# Refining a minibinder against FMN reductase

The binder covered a largely hydrophobic surface of FMN reductase, a sulfate starvation-induced protein from Enterobacteriaceae, made up of an exposed strand and the helices and loops on either side. The 86-residue minibinder paired its second strand with that strand and laid a helix along each flank.

Target sequence: MRVITLAGSPRFPSRSSSLLEYAREKLNGLDVEVYHWNLQNFAPEDLLYARFDSPALKTFTEQLQQADGLIVATPVYKAAYSGALKTLLDLLPERALQGKVVLPLATGGTVAHLLAVRLCP

Starting binder: HSEARVRSSVGILDSILRSAAREAEEAAADSPKGQAAIKAQDYDDGDMYYFTVVINAPDDPDSEPPVLEVLDEALEVFLERMREAQ

This is the structural model for those sequences.
């Protein structure tokens, strides 16, 4: 069983990367293979200028194709998810997540004082 | 006409992330002290299995379930769905 974790923050370290580090440690303890990615693993120009031939993008897409699941965490900016994460999603094949289980995590709250977790109906 | 558009799996994730982000910001605005609540929603949309967890931890760790307990529960559901999809 193979999982990709993707920290969608333009910053590192971040609340997103901290949540995913915990998730990775937990999953590794359950004999789940985890491949972790931060947006910093991509060349910024490759994402910003939509370079579909980016080497990091190719590697990520190949690993994603072989994965059973994806956990993606994003900060909340202006009631939306990270624009930096959007630049990566825009470059993926349209069916890149087909057949996969996806766990999206959105982290909100004040910058200095929270690991933000809330379930609100 | 293409009104019944074939949704890309990435397009579904974009939509889910937009919804989760709005919910997290609204929850943060409604409670200055914050509220910890987990909402795990199970969706089956074609060839993709997903669920949404909106996470907005309180400023006061004594007032709600810890972030890590919430994440542990979400990870259990995530693993179960992966086993079922195999």
């Amino acid at each position: 069983m193979r999982v990709i974790t993707l920290a969608g923050s333009p910053r590192f370290p971040s609340r997103s990367s901290s949540l995913l580090e915990y998730a990775r440690e937990k999953l590794n303890g359950l004999d789940v293979e985890v491949y972790h990615w931060n947006l910093q693993n991509f060349a910024p120009e490759d994402l910003l200028y939509a370079r579909f031939d980016s080497p990091a993008l190719k590697t990520f897409t190949e690993q994603l194709q072989q994965a059973d699941g994806l956990i993606v965490a994003t900060p909340v900016y202006k009631a939306a998810y990270s624009g930096a994460l959007k630049t990566l999603l825009d470059l993926l094949p349209e069916r890149a997540l087909q057949g996969k289980v996806v766990l999206p995590l959105a982290t909100g709250g004040t910058v200095a004082h929270l690991l933000a977790v809330r379930l609100c109906p | 006409h293409s009104e019944a558009r074939v949704r890309s799996s990435v397009g579904i994730l974009d939509s889910i992330l937009r919804s989760a982000a709005r919910e997290a910001e609204e929850a943060a605005a409604d409670s200055p002290k914050g509220q910890a609540a987990i909402k795990a929603q199970d969706y089956d949309d074609g060839d993709m299995y997903y669920f949404t967890v909106v996470i907005n931890a309180p400023d006061d760790p004594d007032s709600e379930p810890p972030v890590l307990e919430v994440l542990d529960e979400a990870l259990e559901v995530f693993l179960e769905r992966m086993r079922e999809a195999q």

All structures and binding outcomes here were predicted, not measured. Each set of replacements was made on the working design, the best one so far, and was kept only if it improved on it.

## 1. A57I/F78G

Binder loop residue Ala57 grazed target Arg118, while Phe78 in helix 2 sat among target Val3, Ile71, Val101 and Leu103. With A57I/F78G, the binder's predicted hold on the target was essentially unchanged.

Gly78 gave up nearly all that packing, but Ile57 gained a backbone hydrogen bond to target Gly108 and contact with His113. The gain may have offset the loss.

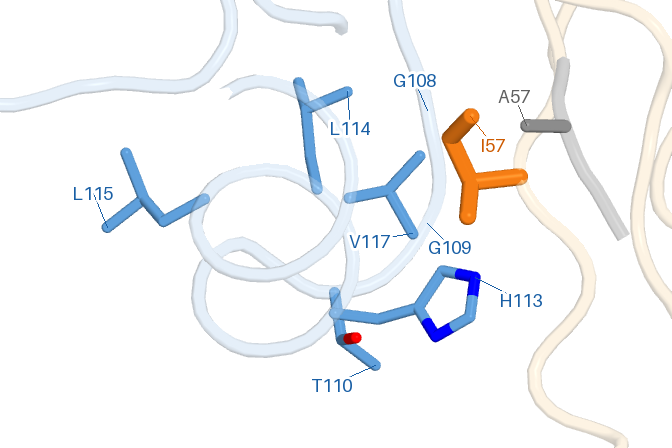
A57I near target Gly108 and His113, with the old side chain gray, the new one orange and target residues blue. Throughout, dashed lines are the polar contacts of just the one model drawn; some don't hold up in repeat predictions, and the text doesn't count them.

## 2. I55W/V67L/D72A/M82E

Binder Ile55 in strand 2 paired with target Ala106. In helix 2, Val67 brushed target Leu19, Asp72 bonded to Tyr22 and Lys26, and Met82 touched Met1, Val3, Asp68 and Val101. Given these replacements, the binder was expected to bind worse.

The binder shifted, losing the bonds at positions 55 and 72, and Glu82 sat near the like-charged target Asp68. Trp55's new packing against target His113 apparently could not compensate.

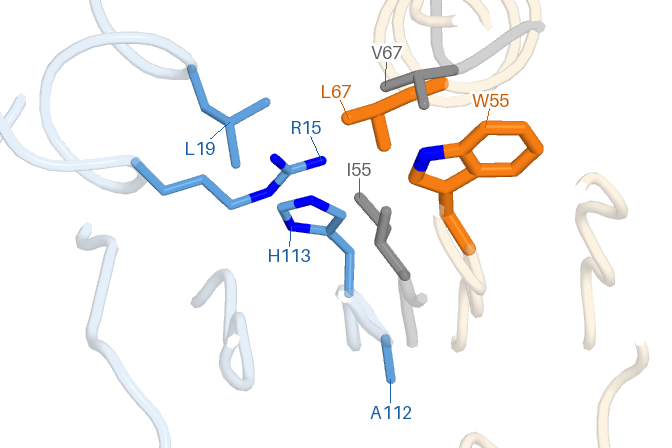
I55W/V67L near target Leu19 and His113, with the old binder overlaid on the new pose.

## 3. L17K/A21G/R22E/D72N

In binder helix 1, Leu17 rested on target Tyr81, Ala21 on Val76 and Ala80, and Arg22 lightly on Ala79. Binder Asp72 formed the salt bridge to target Lys26. When these replacements entered the working design, predicted binding declined.

All three helix 1 positions lost contact as the binder moved. Asn72 kept its hydrogen bond to target Tyr22 but not the salt bridge, so lost packing and lost charge were both plausible causes.

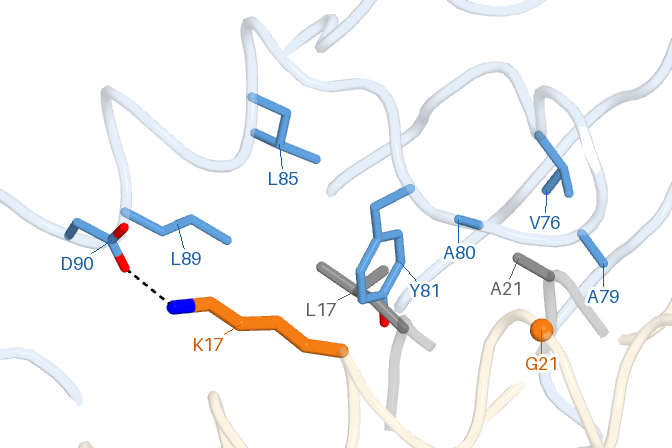
L17K/A21G beside target Val76, Ala80 and Tyr81.

## 4. A21E/E25Q/A28V/A74L

Binder Ala21 nestled against target Val76 and Ala80, Glu25 hydrogen-bonded to the Ala79 backbone, Ala28 skimmed Gly109, and Ala74 touched Leu103. The modelled interaction between the target and this variant suffered.

The binder shifted, and none of the new residues made more than glancing contact. Glutamate may have been too large and polar for the site at position 21.

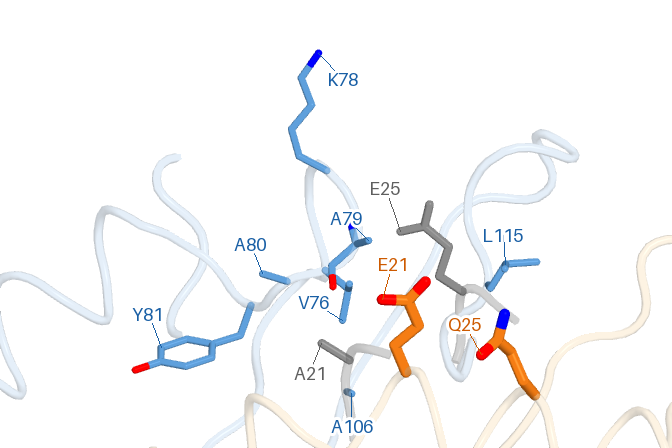
A21E/E25Q with target Val76, Ala79, Ala80 and Leu115.

## 5. F51L/I55T/D72Q/L75H

Binder Phe51 and Ile55 paired with target Val102 and Ala106, while Asp72 and Leu75 faced the target helix around Lys26. With these replacements, the computed hold loosened.

Both strand pairings survived a change in pose. The missing Asp72 salt bridge, or a more polar His75 against target Ala23, could have been responsible.

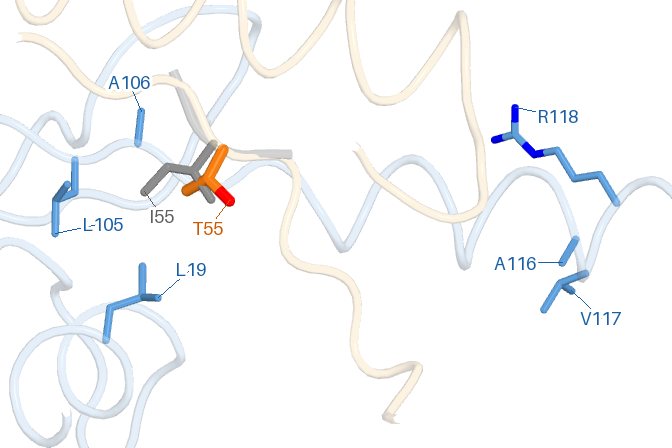
I55T beside target Leu105 and Ala106.

## 6. M48Q/F51H/N56Y/L79F

Binder Met48 contacted target Leu97 and Val102, Phe51 lay on Leu103, Asn56 grazed Gly108 and Gly109, and Leu79 met Leu27. Given this set, the binder was predicted to bind no differently.

Pairing with target Val102 disappeared, but His51 bonded to the target backbone at Ala116 and Val117, and Tyr56 did so at Ala112. Phe79 reached target Met1, Leu30 and Val32. The trade seemed roughly even.

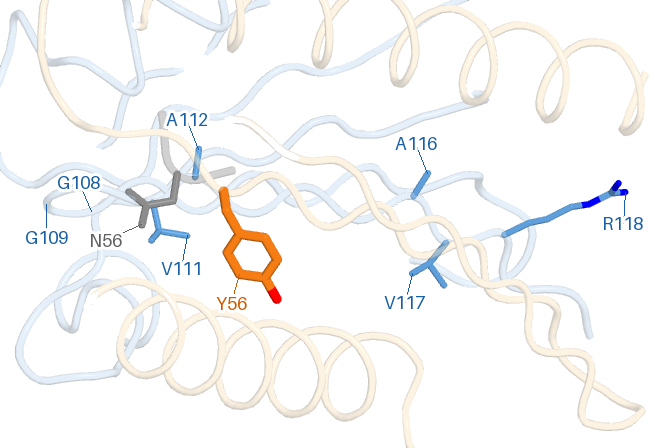
N56Y near target Val111 and Ala112.

## 7. F51K/R83M

Binder Phe51 covered target Leu103, and Arg83 in helix 2 just reached target Met1. When F51K/R83M was introduced, modelled binding held steady.

Lys51 lost the packing but kept its backbone bond to target Val102, while Met83 settled against Met1. This suggested that the ring at position 51 was dispensable.

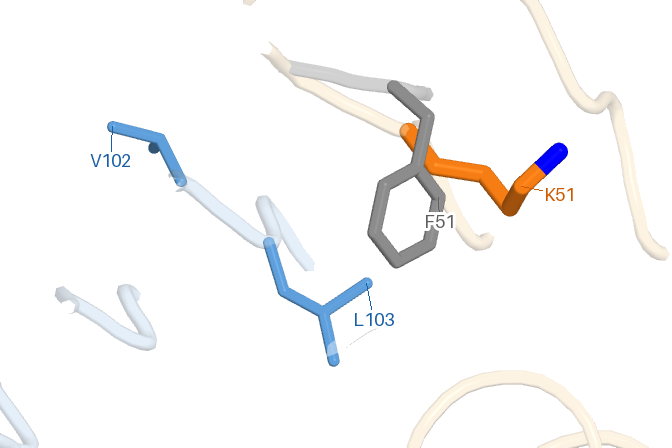
F51K beside target Val102 and Leu103.

## 8. S9L/A24G/E25P/A74I

Binder Ser9 hydrogen-bonded to the target backbone at Glu94, Ala96, Leu97 and Gln98. Ala24 brushed target Val76, Glu25 bonded to Ala79, and Ala74 touched Leu103. This variant's predicted interaction with the target weakened.

Lacking a hydroxyl, Leu9 kept only its backbone bond to target Glu94 and some packing. Positions 24 and 25 lost contact, and glycine and proline may also have destabilized helix 1.

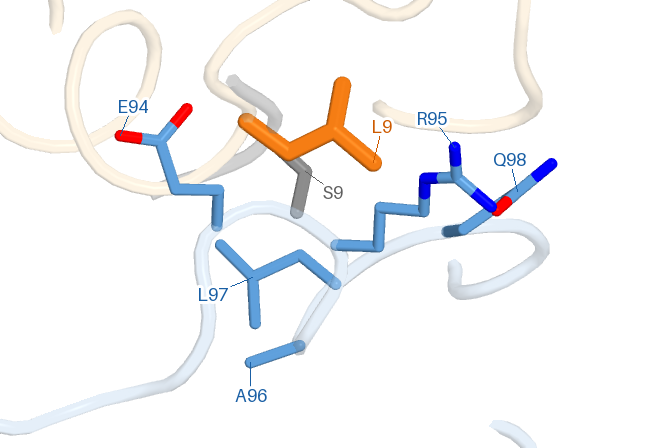
S9L against the target loop from Glu94 to Gln98.

## 9. R18V/N56L/A57L/L75Y

Binder Arg18 lay on target Tyr81 near the like-charged Lys86. Binder Asn56 and Ala57 made faint loop contacts, and Leu75 touched target Ala23 and Lys26. With these replacements, the predicted hold stayed about the same.

Tyr75 reached target Ile71, Leu103 and Leu105, and binder Asp14 gained a salt bridge to Lys86. However, the binder shifted and shed packing elsewhere, perhaps cancelling those gains.

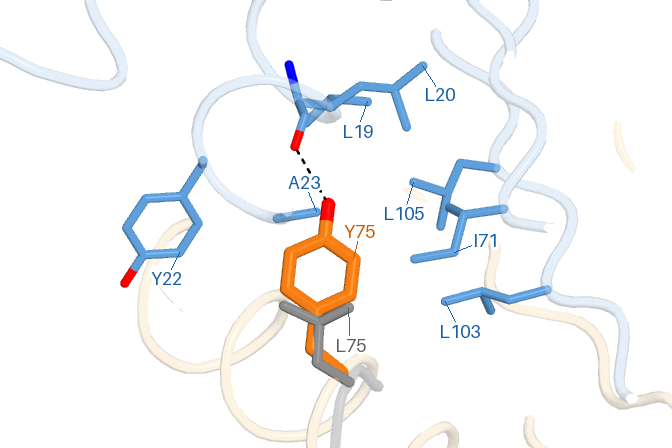
L75Y among target Leu19, Tyr22, Ile71 and Leu103.

## 10. M48V/Y49P/N56Y/A57H

Binder Met48 touched target Leu97 and Val102, Tyr49 paired with Lys100 and Val102, and Asn56 and Ala57 skimmed target loops. Given these replacements, the binder was expected to bind about as well as before.

Positions 48 and 49 lost contact, while Tyr56 found target Leu114. The contacts did not explain why the lost pairing cost so little.

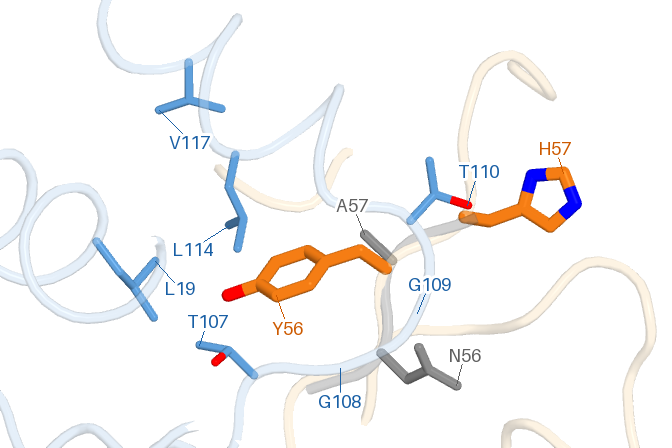
N56Y/A57H near target Gly108, Gly109 and Leu114.

## 11. A27I/I38L

Binder Ala27 in helix 1 had no lasting target contact, and Ile38 in strand 1 only grazed target Arg118. When A27I/I38L went into the working design, computed binding stayed level.

The pose moved, but neither new side chain engaged the target, probably because both lay outside the main interface.

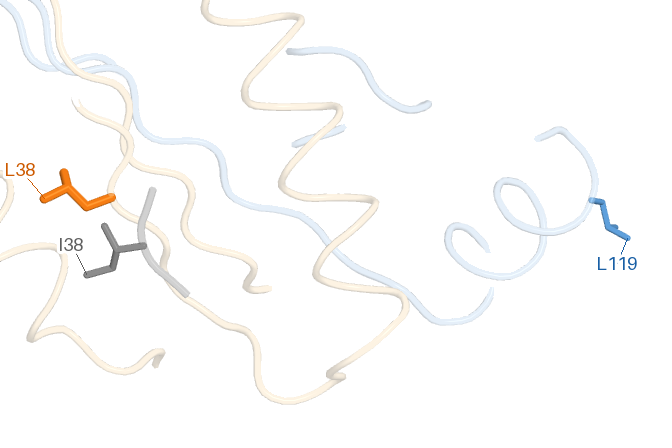
I38L with target Leu119.

## 12. V10M/A57Y

Binder Val10 sat against target Leu89, Leu92 and Leu97, and Ala57 brushed Arg118. The modelled interaction with the V10M/A57Y variant was largely unaffected.

Met10 kept those leucine contacts, and Tyr57 added packing on target Arg15 and Leu115. Losses elsewhere, including binder Leu13's contact with target Val72, may have balanced this.

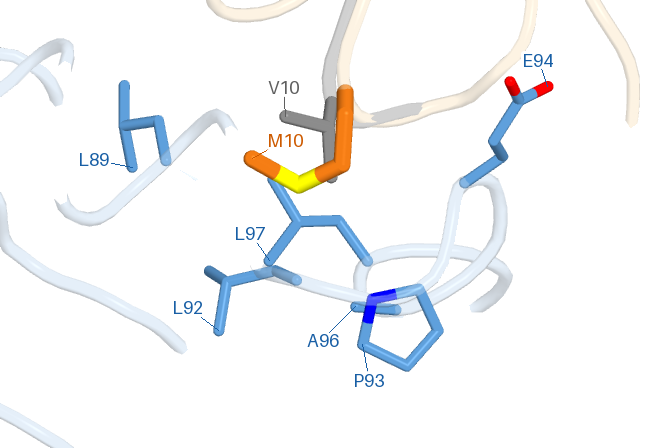
V10M among target Leu89, Leu92 and Leu97.

## 13. V10W/L13V/G34L/F51L

Binder Val10 and Leu13 shared the target's leucine patch, with Leu13 also reaching Val72. Binder Gly34 lay in a loop without steady contact, and Phe51 covered target Leu103. With these replacements, the predicted hold slackened.

In a shifted pose, Trp10 retained only target Leu89 and Val13 only Leu97, while Leu51 preserved its contacts. Tryptophan was probably too bulky, valine too short, or both.

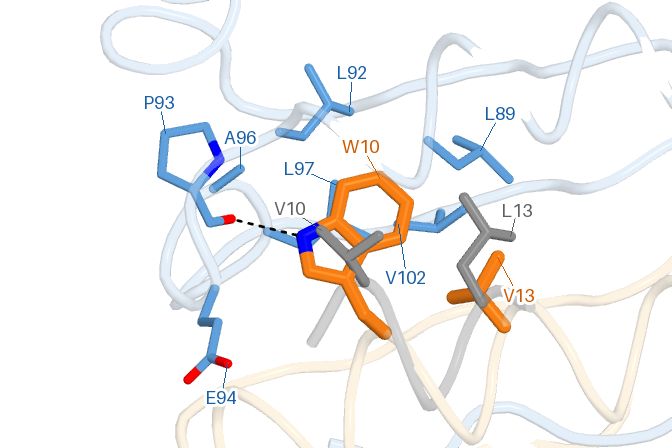
V10W/L13V facing target Leu89, Leu92 and Leu97.

## 14. S8N/Y50F/A57H/L68R

Binder loop residue Ser8 touched target Glu94, Tyr50 in strand 2 grazed Val102, Ala57 brushed Arg118, and Leu68 in helix 2 lay on Tyr22. Given these replacements, the binder was predicted to bind better, and this became the working design.

Asn8 and Arg68 kept the same partners, Phe50 packed against target Val102, and His57 skimmed Gly109, Thr110 and His113. Binder Asp59 gained a salt bridge to target Arg15. That bridge and the nonpolar Phe50 plausibly helped, though no replacement was tested alone.

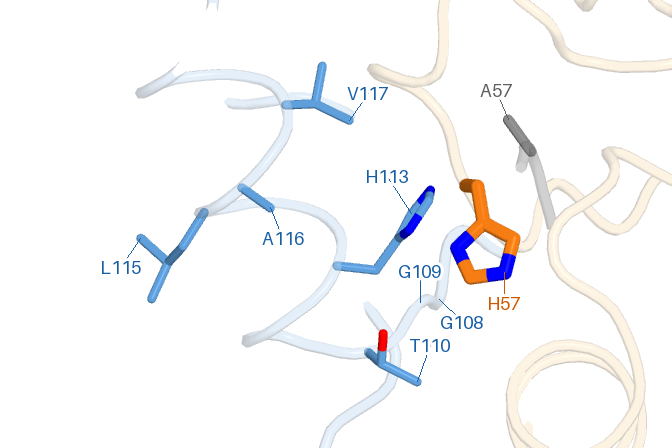
A57H near target Gly109, Thr110 and His113.

## 15. D45S/V53Y/R68D/F78K

Binder Asp45 grazed target Gln98, Val53 paired with Pro104 and Ala106, Arg68 lay on Tyr22, and Phe78 filled the pocket around Ile71. The predicted interaction with this variant suffered severely.

Lys78 kept only target Val101, and backbone bonds were lost at binder positions 49, 53 and 55. A charge at a hydrophobic pocket and a bulky Tyr53 disturbing the strand were the likeliest causes.

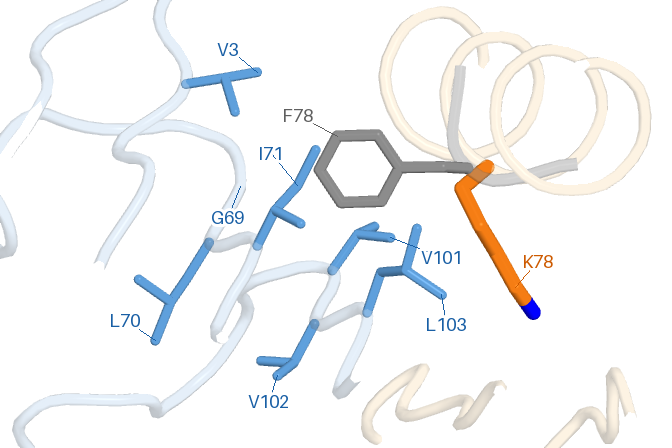
F78K by target Val3, Ile71, Val101 and Leu103.

## 16. R7K/F50L

Binder loop residue Arg7 lightly touched target Arg95, and Phe50 rested on Val102. With R7K/F50L, the computed hold was about the same.

Lys7 stayed peripheral and Leu50 still met target Val102, suggesting that an aliphatic side chain could serve there too.

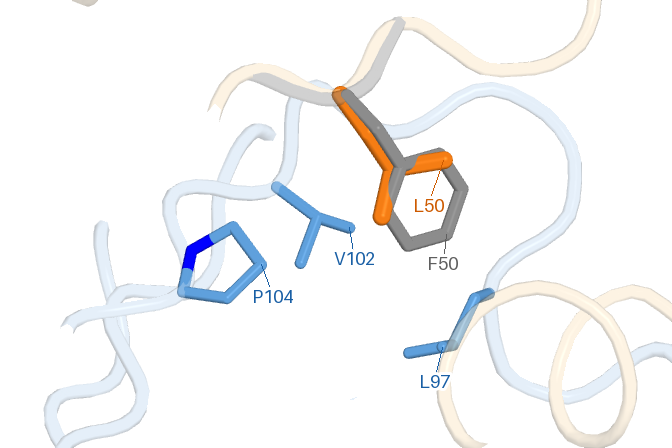
F50L beside target Leu97, Val102 and Pro104.

## 17. R22H/F51P

Binder Arg22 skimmed target Ala79, while Phe51 paired with Val102 and covered Leu103. Given R22H/F51P, the binder was expected to bind no differently.

His22 remained marginal. Pro51, which has no amide hydrogen, lost the pairing but still touched target Leu103. New packing of binder Thr52 on target Pro104 may have compensated.

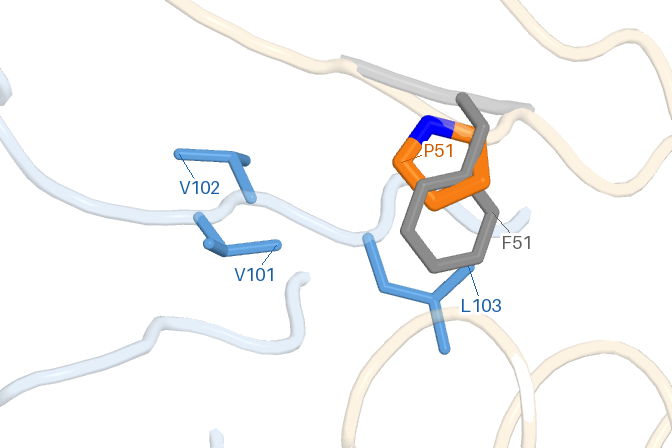
F51P alongside target Val101, Val102 and Leu103.

## 18. A28R/F51V

Binder Ala28 in helix 1 just reached target Gly109, and Phe51 engaged Val102 and Leu103. When A28R/F51V was introduced into the working design, predicted binding improved, and both replacements were kept.

Arg28 packed against target Gly109 and hydrogen-bonded to its backbone. Val51 kept the strand pairing, while binder Phe50 and Thr52 gained contact with target Pro104. Arginine's reach and valine's preference for strands could both have contributed.

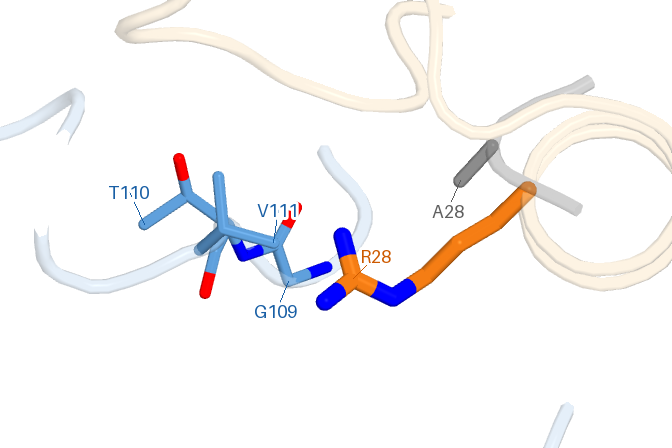
A28R beside target Gly109, Thr110 and Val111.

## The resulting binder and what the target favored

Design 18 was the best overall. It carried S8N/A28R/Y50F/F51V/A57H/L68R and was predicted to bind far better than the start, with a confidently modelled interface.

Final binder: HSEARVRNSVGILDSILRSAAREAEEARADSPKGQAAIKAQDYDDGDMYFVTVVINHPDDPDSEPPVREVLDEALEVFLERMREAQ

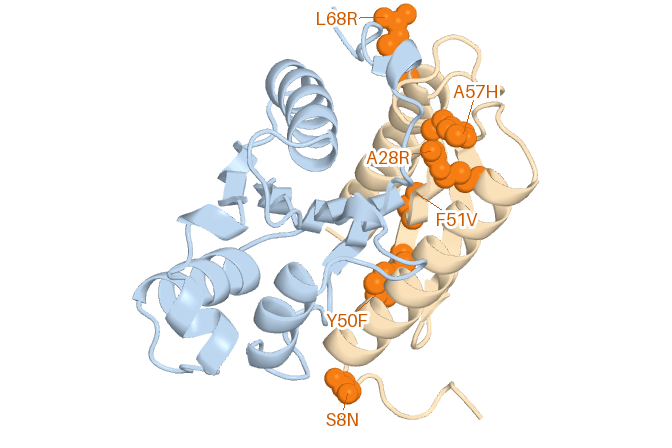
The final complex, with the target pale blue, the binder pale orange and side chains that differ from the start as orange spheres.

In binder helix 1, the predictions favored a small hydrogen-bonding Ser9 for the target loop at Glu94, medium-sized hydrophobic residues at 10, 13 and 17, a compact Ala21, and a long Arg28 reaching target Gly109.

Binder strand 2 worked mainly through backbone pairing along target Gly99 to Gly108. The favored version had a nonpolar residue at 50 and beta-branched ones at 51, 53 and 55, although 51 tolerated considerable variety. In the following loop, Asp59 paired with target Arg15. In helix 2, the predictions favored Asp72 for target Tyr22 and Lys26, with hydrophobic side chains at 71, 75, 78, 79 and 82.

The things to avoid were inferred from combined replacements. Designs were predicted to bind worse when they put charges at binder positions 17, 21, 78 or 82, large aromatics at 10, 53 or 55, or glycine and proline in helix 1, and whenever they removed Asp72.